The target is a 4Fe-4S Wbl-type domain-containing protein: MPGSSEKHSVAGPTPRPCASCPYRRDVPSGVWAVSEYEKLAAYDRDTADQPSALFMCHQNDGSSDQSRLCSGWVGCHGEELLALRLALMAGDIDGDTFTECVDYVSPTPLFESGRAAAQHGVAGVDQPSDDACAAIAKIRRRRSDLAD

The starting binder is a nanobody: QVQLVESGGGSVQAGGSLRLSCAASGNIYNIDMMGWFRQAPGKEREGVAALFLDDGRTYYADSVKGRFTVSLDNAKNTVYLQMNSLKPEDTALYYCAAAAEFRDKNGKYKKIKNYWGQGTQVTVSA

The predicted pose of the binder on its target:
């Protein structure tokens, strides 16, 4: 088990939340689909009741050699994310990466909860601003697939 | 250093029960969390159940909720996985895992390590 997991280990959180991160207060609403915003509030639950899945940076998905943890997710939800604990036990992240997540403080203001981030994000999905449209276009140029 | 030794695996028919044990030894007083993972041939490893040793809270994967129970015997430093209503899809190699957090005199994390047991096979016949 330990040796095989290091070949595909998850990289620590991005130094700052990405430009389109749904947890940032300064990102336009409506950049992501409603279904992506709906995932966020479940991480507000007590640790044992949270989703077990890591929340990955949406800027680079299936075409990346190494996935990176979303720093907005880590910064917003903080200390006792179930998914981080499970990943640590599994060896999917090492102790240094876990410590980096626990100690992470976002350089940009974040919403106080997944629910608040989702409410903001959903508000603009039907009529995105010019800034939101620009962000959407940038994401589509970077993603190797338009699903997931 | 922590050592984990699983036992209790075996073969059982669908609908049956098994109890897995994971005995922990060594420097066990820094273990924060213990849990069970499984891997079937050709499939990704998945988390099954976990216990937070600080407060006794438990986590279960959706596929095993209501059928599996994780528990701790502090006197024996042993974590159990009671598996009821077993199904053929529960067939896998089951691993006990632990995460331990060692702190300095300031109360900050200094070393965090994970440990694995060797695994115990569970086979459920139709």
């Amino acid at each position: 088990m330990p040796g095989s997991s290091e070949k595909h280990s998850v990289a620590g959180p991005t130094p700052r939340p990405c430009a389109s991160c749904p947890y940032r207060r300064d990102v336009p609403s409506g950049v992501w689909a409603v279904s992506e915003y709906e995932k966020l509030a479940a991480y507000d639950r007590d640790t044992a009741d949270q989703p077990s899945a890591l929340f990955m940076c949406h800027q680079n998905d299936g075409s990346s050699d190494q996935s990176r943890l979303c720093s907005g997710w880590v910064g917003c939800h903080g200390e006792e994310l179930l998914a981080l604990r499970l990943a640590l036990m599994a060896g999917d992240i090492d102790g240094d990466t876990f410590t980096e997540c626990v100690d992470y403080v976002s350089p940009t203001p974040l919403f106080e909860s997944g629910r608040a981030a989702a409410q903001h994000g959903v508000a603009g999905v039907d009529q995105p601003s010019d800034d939101a449209c620009a962000a959407i276009a940038k994401i589509r140029r970077r993603r190797s697939d338009l699903a997931d | 250093q922590v050592q984990l030794v699983e036992s209790g695996g075996g073969s059982v028919q669908a609908g049956g029960s098994l109890r897995l044990s994971c005995a922990a030894s060594g420097n066990i007083y820094n273990i924060d969390m213990m849990g069970w993972f499984r891997q079937a041939p050709g499939k990704e490893r998945e988390g099954v159940a976990a216990l937070f040793l600080d407060d006794g809270r438990t986590y279960y994967a959706d596929s095993v909720k209501g059928r599996f129970t994780v528990s701790l015997d502090n006197a024996k430093n042993t974590v159990y996985l009671q598996m009821n209503s077993l199904k053929p899809e529960d067939t896998a190699l089951y691993y006990c895992a632990a995460a331990a957090e060692f702190r300095d005199k300031n109360g900050k994390y200094k070393k965090i390590k994970n440990y694995w047991g060797q695994g115990t096979q569970v086979t459920v016949s139709a």

The site is a largely helical patch of the target, where Leu82, Leu86, Leu88, Met89, Ala90 and Phe98 offer nonpolar surface, with the charged Asp46, Glu79 and Arg85 nearby. The nanobody meets it with all three CDRs and part of its framework. Numbering runs sequentially along each chain and follows no antibody scheme.

Every structure and outcome here is computed, and none has been checked by experiment. Each variant is built on the best design so far, which we call the parent, and compared with it. Edits always refer to binder residues.

We begin with Met33→Glu/Met34→Trp/Ala50→Leu. Met33, in CDR1, lies against the target's Arg85, Leu86 and Met89. Met34 only grazes that methionine, and Ala50 grazes both it and the leucine. The predicted effect is unfavorable for binding. Glu33 forms a salt bridge with target Arg85 but leaves Leu86, while Leu50 reaches target Leu86 and Met89 and Trp34 adds little. In CDR3, Ala97 and Ala99 lose their contacts. Added bulk or a charge beside nonpolar surface may unsettle the fit, though no single edit can be blamed.

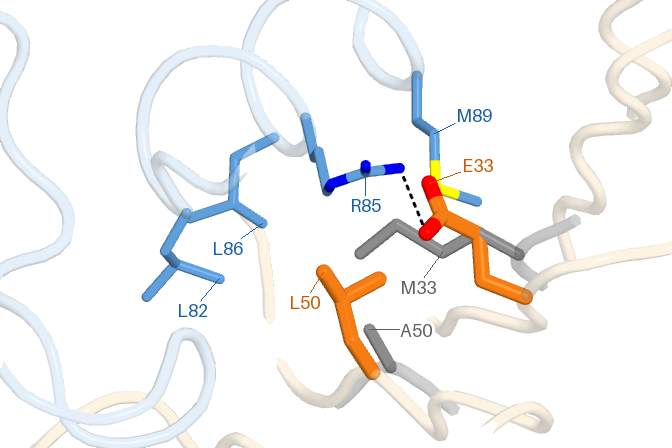
Met33→Glu and Ala50→Leu near target Arg85, Leu86 and Met89, with old side chains in gray, new ones in orange and target residues in blue. Each close-up shows one of several predicted models, with close polar atoms joined by dashes; some don't hold up in repeat predictions, and the text doesn't count them.

Now take Ile112→Ala, in CDR3, where the isoleucine rests on the target's Leu88, Gly95 and Phe98. This is likely an improvement, and it becomes the parent. Alanine keeps the leucine and phenylalanine contacts and gives up the glycine. Elsewhere, binder Tyr109 reaches target Thr99, and binder Arg103 forms a salt bridge with target Glu79, although it also nears the like-charged Arg85. The smaller side chain may let the whole loop settle more comfortably.

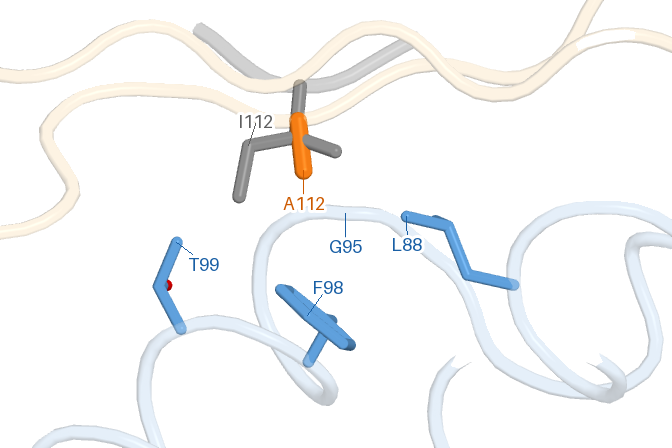
Ile112→Ala beside target Leu88, Gly95, Phe98 and Thr99.

Staying in CDR3, we have Ala97→Ser/Glu101→Asp/Tyr109→Phe. Ala97 touches target Met89, Glu101 pairs with target Arg85 and leans on Phe98, and Tyr109 covers the target's Phe98, Thr99 and Val102. Here is the computed call: binding is down. Ser97 adds a hydrogen bond to the backbone of target Met89, and Phe109 keeps the tyrosine's partners. The shorter Asp101, however, loses both the salt bridge and the phenylalanine contact. Keeping a charge there without those partners is a plausible cost.

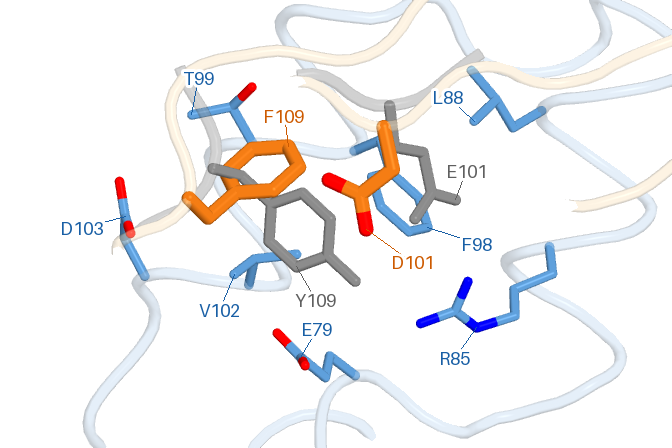
Tyr109→Phe and Glu101→Asp near target Arg85, Phe98, Thr99 and Val102.

Ile28→Thr changes a CDR1 residue with no lasting contact to the target. The modelled effect is neutral for binding, so the parent stays. Threonine finds no partner either, as we might expect away from the interface.

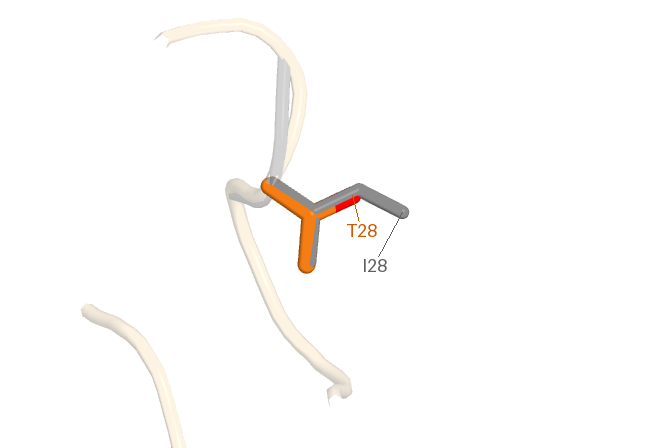
Ile28→Thr, with no target residue close enough to be drawn.

Consider Arg57→Ile/Arg103→Trp/Asn114→Asp. Arg57, in CDR2, pairs with target Asp46 and touches Ala48. Arg103 pairs with target Glu79, and Asn114 lies against target Met89 and hydrogen-bonds to its backbone. This is likely a major setback. The nanobody can no longer be placed reliably, so there are no new contacts to read. Both arginines lose their charge, and aspartate lacks asparagine's side-chain hydrogen-bond donor, any of which could contribute.

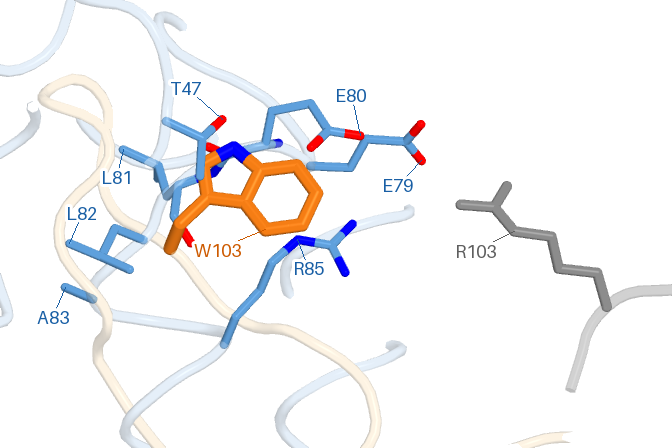
Arg103→Trp near target Glu79, Leu82 and Arg85, with the variant laid onto the parent's pose.

In Thr58→Ser/Tyr59→Met/Asn114→His, the threonine only brushes target Ala48, while the tyrosine spans the target's Ser52, Leu82 and Leu86. Asn114 holds its hydrogen bond to the backbone of target Met89. The prediction is that binding goes down. Ser58 has no steady partner, and Met59 touches target Ala48 and Leu82 but leaves Ser52 and Leu86. His114 contacts target Met89 and Gly91 without the hydrogen bond, and binder Tyr109 slips off target Thr99. Losing the broad ring, the hydrogen bond or both may explain the drop.

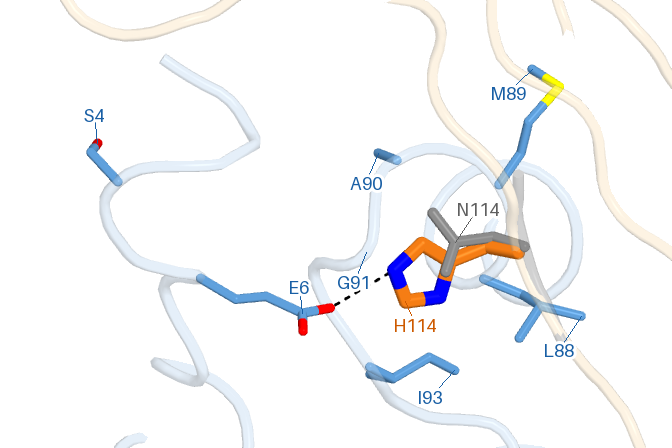
Asn114→His near target Leu88, Met89, Ala90 and Gly91.

Next comes Met33→Ile/Arg57→Gly/Lys113→Arg. Met33 touches the target's Arg85, Leu86 and Met89, Arg57 pairs with target Asp46, and Lys113 skims target Leu88. The computed effect on binding is neutral, and the parent stays. Ile33 retains only target Met89, Gly57 gives up the salt bridge, and Arg113 stays marginal, while framework Gln39 picks up the target's Met1. The lost contacts seem dispensable, although offsetting effects are possible.

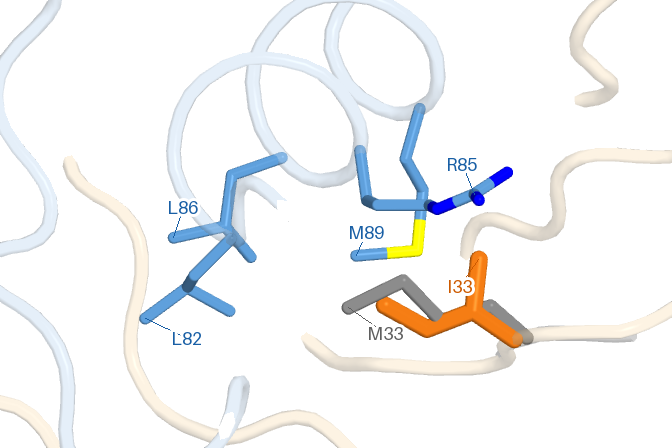
Met33→Ile beside target Leu82, Arg85, Leu86 and Met89.

Tyr59→Met/Ala97→Glu/Tyr109→Ile touches three parts of the site. Tyr59 covers target Ser52, Leu82 and Leu86, Ala97 sits against target Met89, and Tyr109 covers target Phe98, Thr99 and Val102. This is likely a severe setback, and no dependable pose emerges. Glutamate at 97 would put a larger, charged group against a nonpolar methionine, which makes it a suspect, but two aromatic rings disappear at the same time.

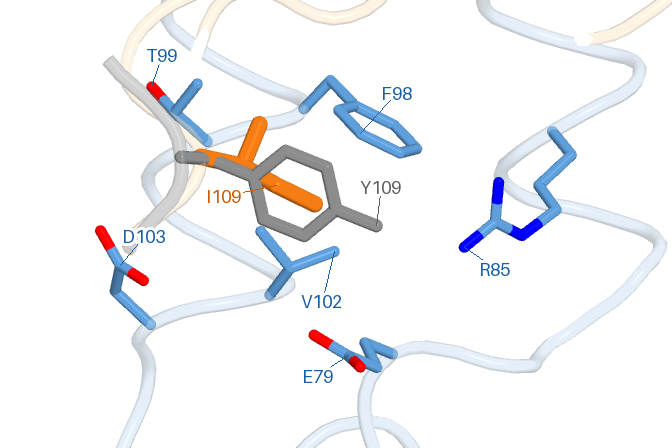
Tyr109→Ile near target Phe98, Thr99 and Val102, with the variant superimposed on the parent's pose.

Gly35→Phe changes a CDR1 residue that makes only glancing contact with target Met89. Here is the predicted result: binding is sharply down. The ring does reach the target's Leu86 and Met89, and binder Trp116 gains contact with that methionine. But binder Met33 loses both of those residues, and framework Arg45 loses its salt bridge to target Asp92. The ring probably takes up room that the existing fit needs.

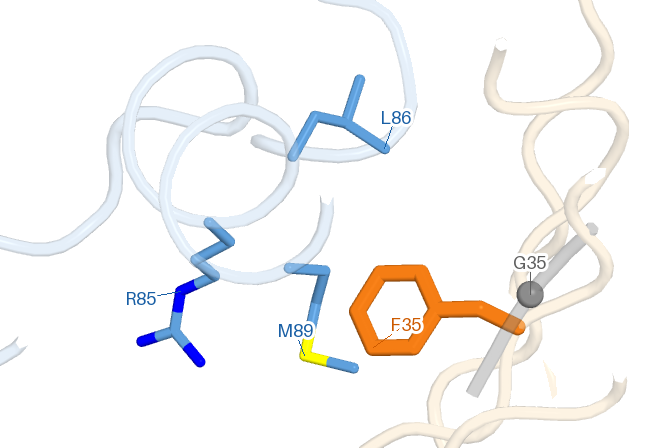
Gly35→Phe beside target Arg85, Leu86 and Met89.

Back in CDR3, we have Ala99→Ile/Glu101→Leu/Tyr109→Ile. Ala99 touches target Leu88 and Met89, Glu101 engages target Arg85 and Phe98, and Tyr109 lies over target Phe98, Thr99 and Val102. The predicted effect is favorable for binding, and this becomes the parent. Ile99 adds target Arg85 to its contacts, Leu101 keeps Phe98 without the salt bridge, and Ile109 sits against the target's Glu79 and Phe98. Binder Asn114 and Trp116 gain hydrogen bonds to the backbone of target Leu88 and Met89, respectively, while binder Met33 and Ala112 lose their leucine contacts.

A better-fitting nonpolar face is a reasonable explanation, with the credit shared among the edits. Notice that the salt bridge from 101 is not essential, and that Ile109 also appeared in a variant that fared badly, so its company matters.

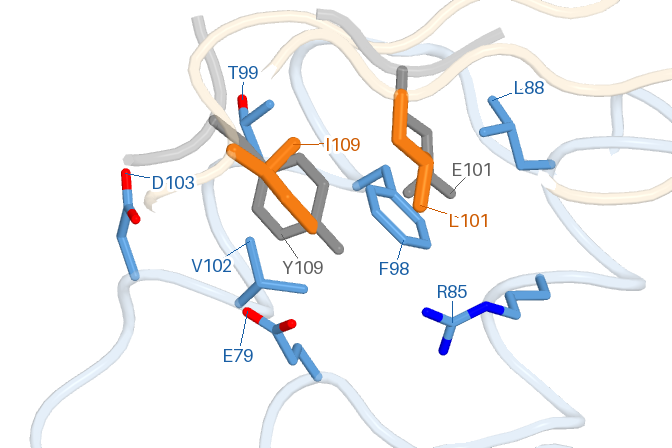
Tyr109→Ile and Glu101→Leu near target Glu79, Arg85, Leu88 and Phe98.

Now Ala97→Ser appears alone, at the position touching target Met89. It is likely a wash, and we keep alanine. Serine trades the packing contact for a hydrogen bond to that residue's backbone, while binder Asn114 stops packing against it. A small polar group seems tolerated, which suggests that serine was not the main cost when it accompanied Asp101 and Phe109, though the parent has since changed.

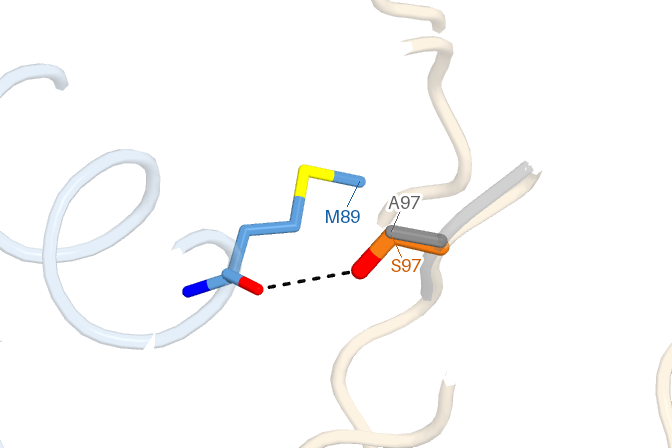
Ala97→Ser beside target Met89.

Asp32→Glu lengthens a CDR1 side chain that forms a salt bridge with target Arg85. The computed call is that binding stays flat, so the parent stands. Glutamate keeps the bridge, binder Met33 regains target Leu86, and binder Phe52 loses target Arg85. Either acid apparently reaches the flexible arginine.

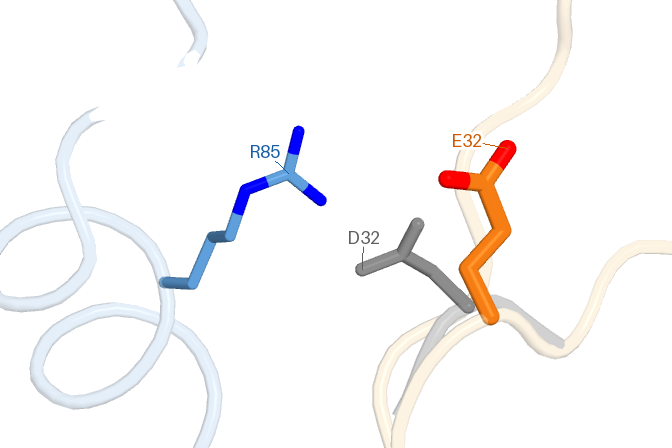
Asp32→Glu beside target Arg85.

Lys108→Tyr alters a CDR3 residue that just brushes target Asp103. The expected effect on binding is neutral, and the edit is not kept. Tyrosine makes no steady contact, and the lysine's faint one probably contributed little.

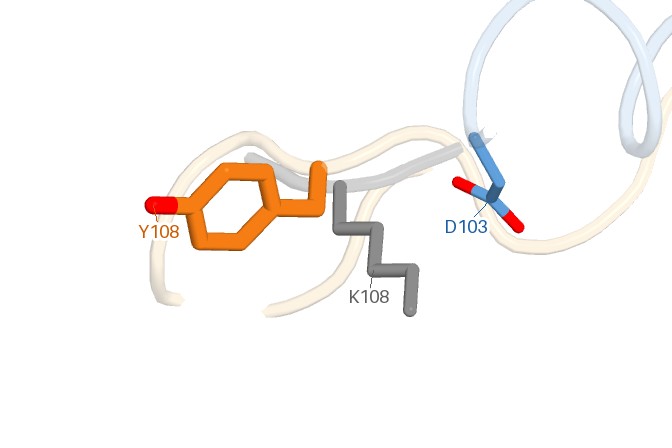
Lys108→Tyr near target Asp103.

In Asp32→Asn/Ala98→Pro/Ile109→Val, the aspartate pairs with target Arg85, the alanine grazes target Met89, and the isoleucine touches target Glu79 and Phe98. This is likely a large setback, with no trustworthy pose to inspect. Asparagine removes a charge, valine offers less surface, and proline could distort the base of CDR3. We cannot separate these possibilities.

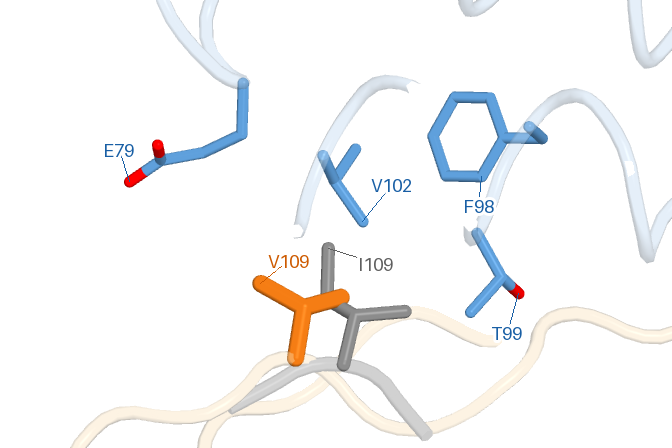
Ile109→Val near target Glu79 and Phe98, with the variant laid onto the parent's pose.

Take Phe52→Leu/Arg57→Gly/Asn106→Ser. Phe52, in CDR2, touches the target's Thr47, Ala48, Leu82 and Arg85, Arg57 pairs with target Asp46, and Asn106 has no steady partner. Binding is predicted to be flat, and the parent stays. Leu52 keeps only target Thr47 and Ala48, Gly57 loses the salt bridge, and Ser106 remains unengaged. Binder Met33 regains target Leu86, while Tyr95 leaves target Pro2. Glycine at 57 has again come at no clear net cost, suggesting that this bridge is optional.

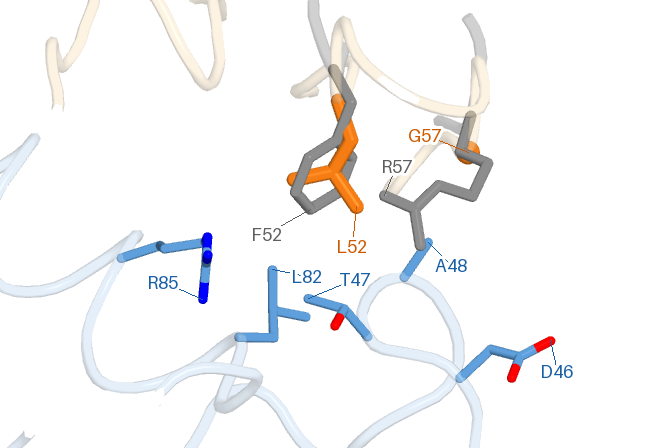
Phe52→Leu and Arg57→Gly near target Asp46, Thr47, Ala48, Leu82 and Arg85.

The best design overall carries Ala99→Ile/Glu101→Leu/Tyr109→Ile/Ile112→Ala. It is predicted to bind far better than the start, with a confidently modelled interface.

Its sequence is: QVQLVESGGGSVQAGGSLRLSCAASGNIYNIDMMGWFRQAPGKEREGVAALFLDDGRTYYADSVKGRFTVSLDNAKNTVYLQMNSLKPEDTALYYCAAIALFRDKNGKIKKAKNYWGQGTQVTVSA

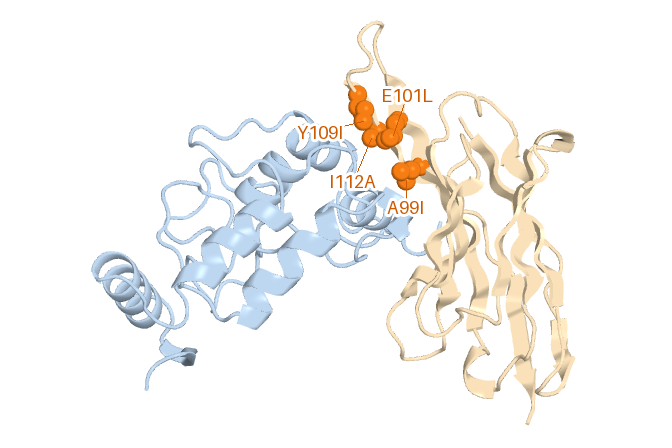
The whole final complex, with the target in pale blue, the binder in pale orange and the side chains that differ from the start as orange spheres.

So what does this target want? The predictions favor a close nonpolar fit around its Leu88, Met89 and Phe98, supplied by Ile99, Leu101 and Ile109 together in CDR3, with a small alanine at 112. Binder Asn114 and Trp116 add hydrogen bonds to the target backbone, and Met33, Phe37 and Tyr59 cover the target's Met89, Ala90, Leu82 and Leu86 between them. For charge pairing, the best design keeps an acid at 32 facing target Arg85 and an arginine at 103 facing target Glu79, although neither bridge was removed on its own. Binder positions 28, 57 and 108 look more forgiving.

The predictions favor glycine at 35 and alanine or serine at 97, and argue most directly against a bulky ring at 35. Glutamate at 33 or 97, aspartate at 101, proline at 98, and replacements for Tyr59 or Asn114 also call for caution, though each appeared only alongside other edits.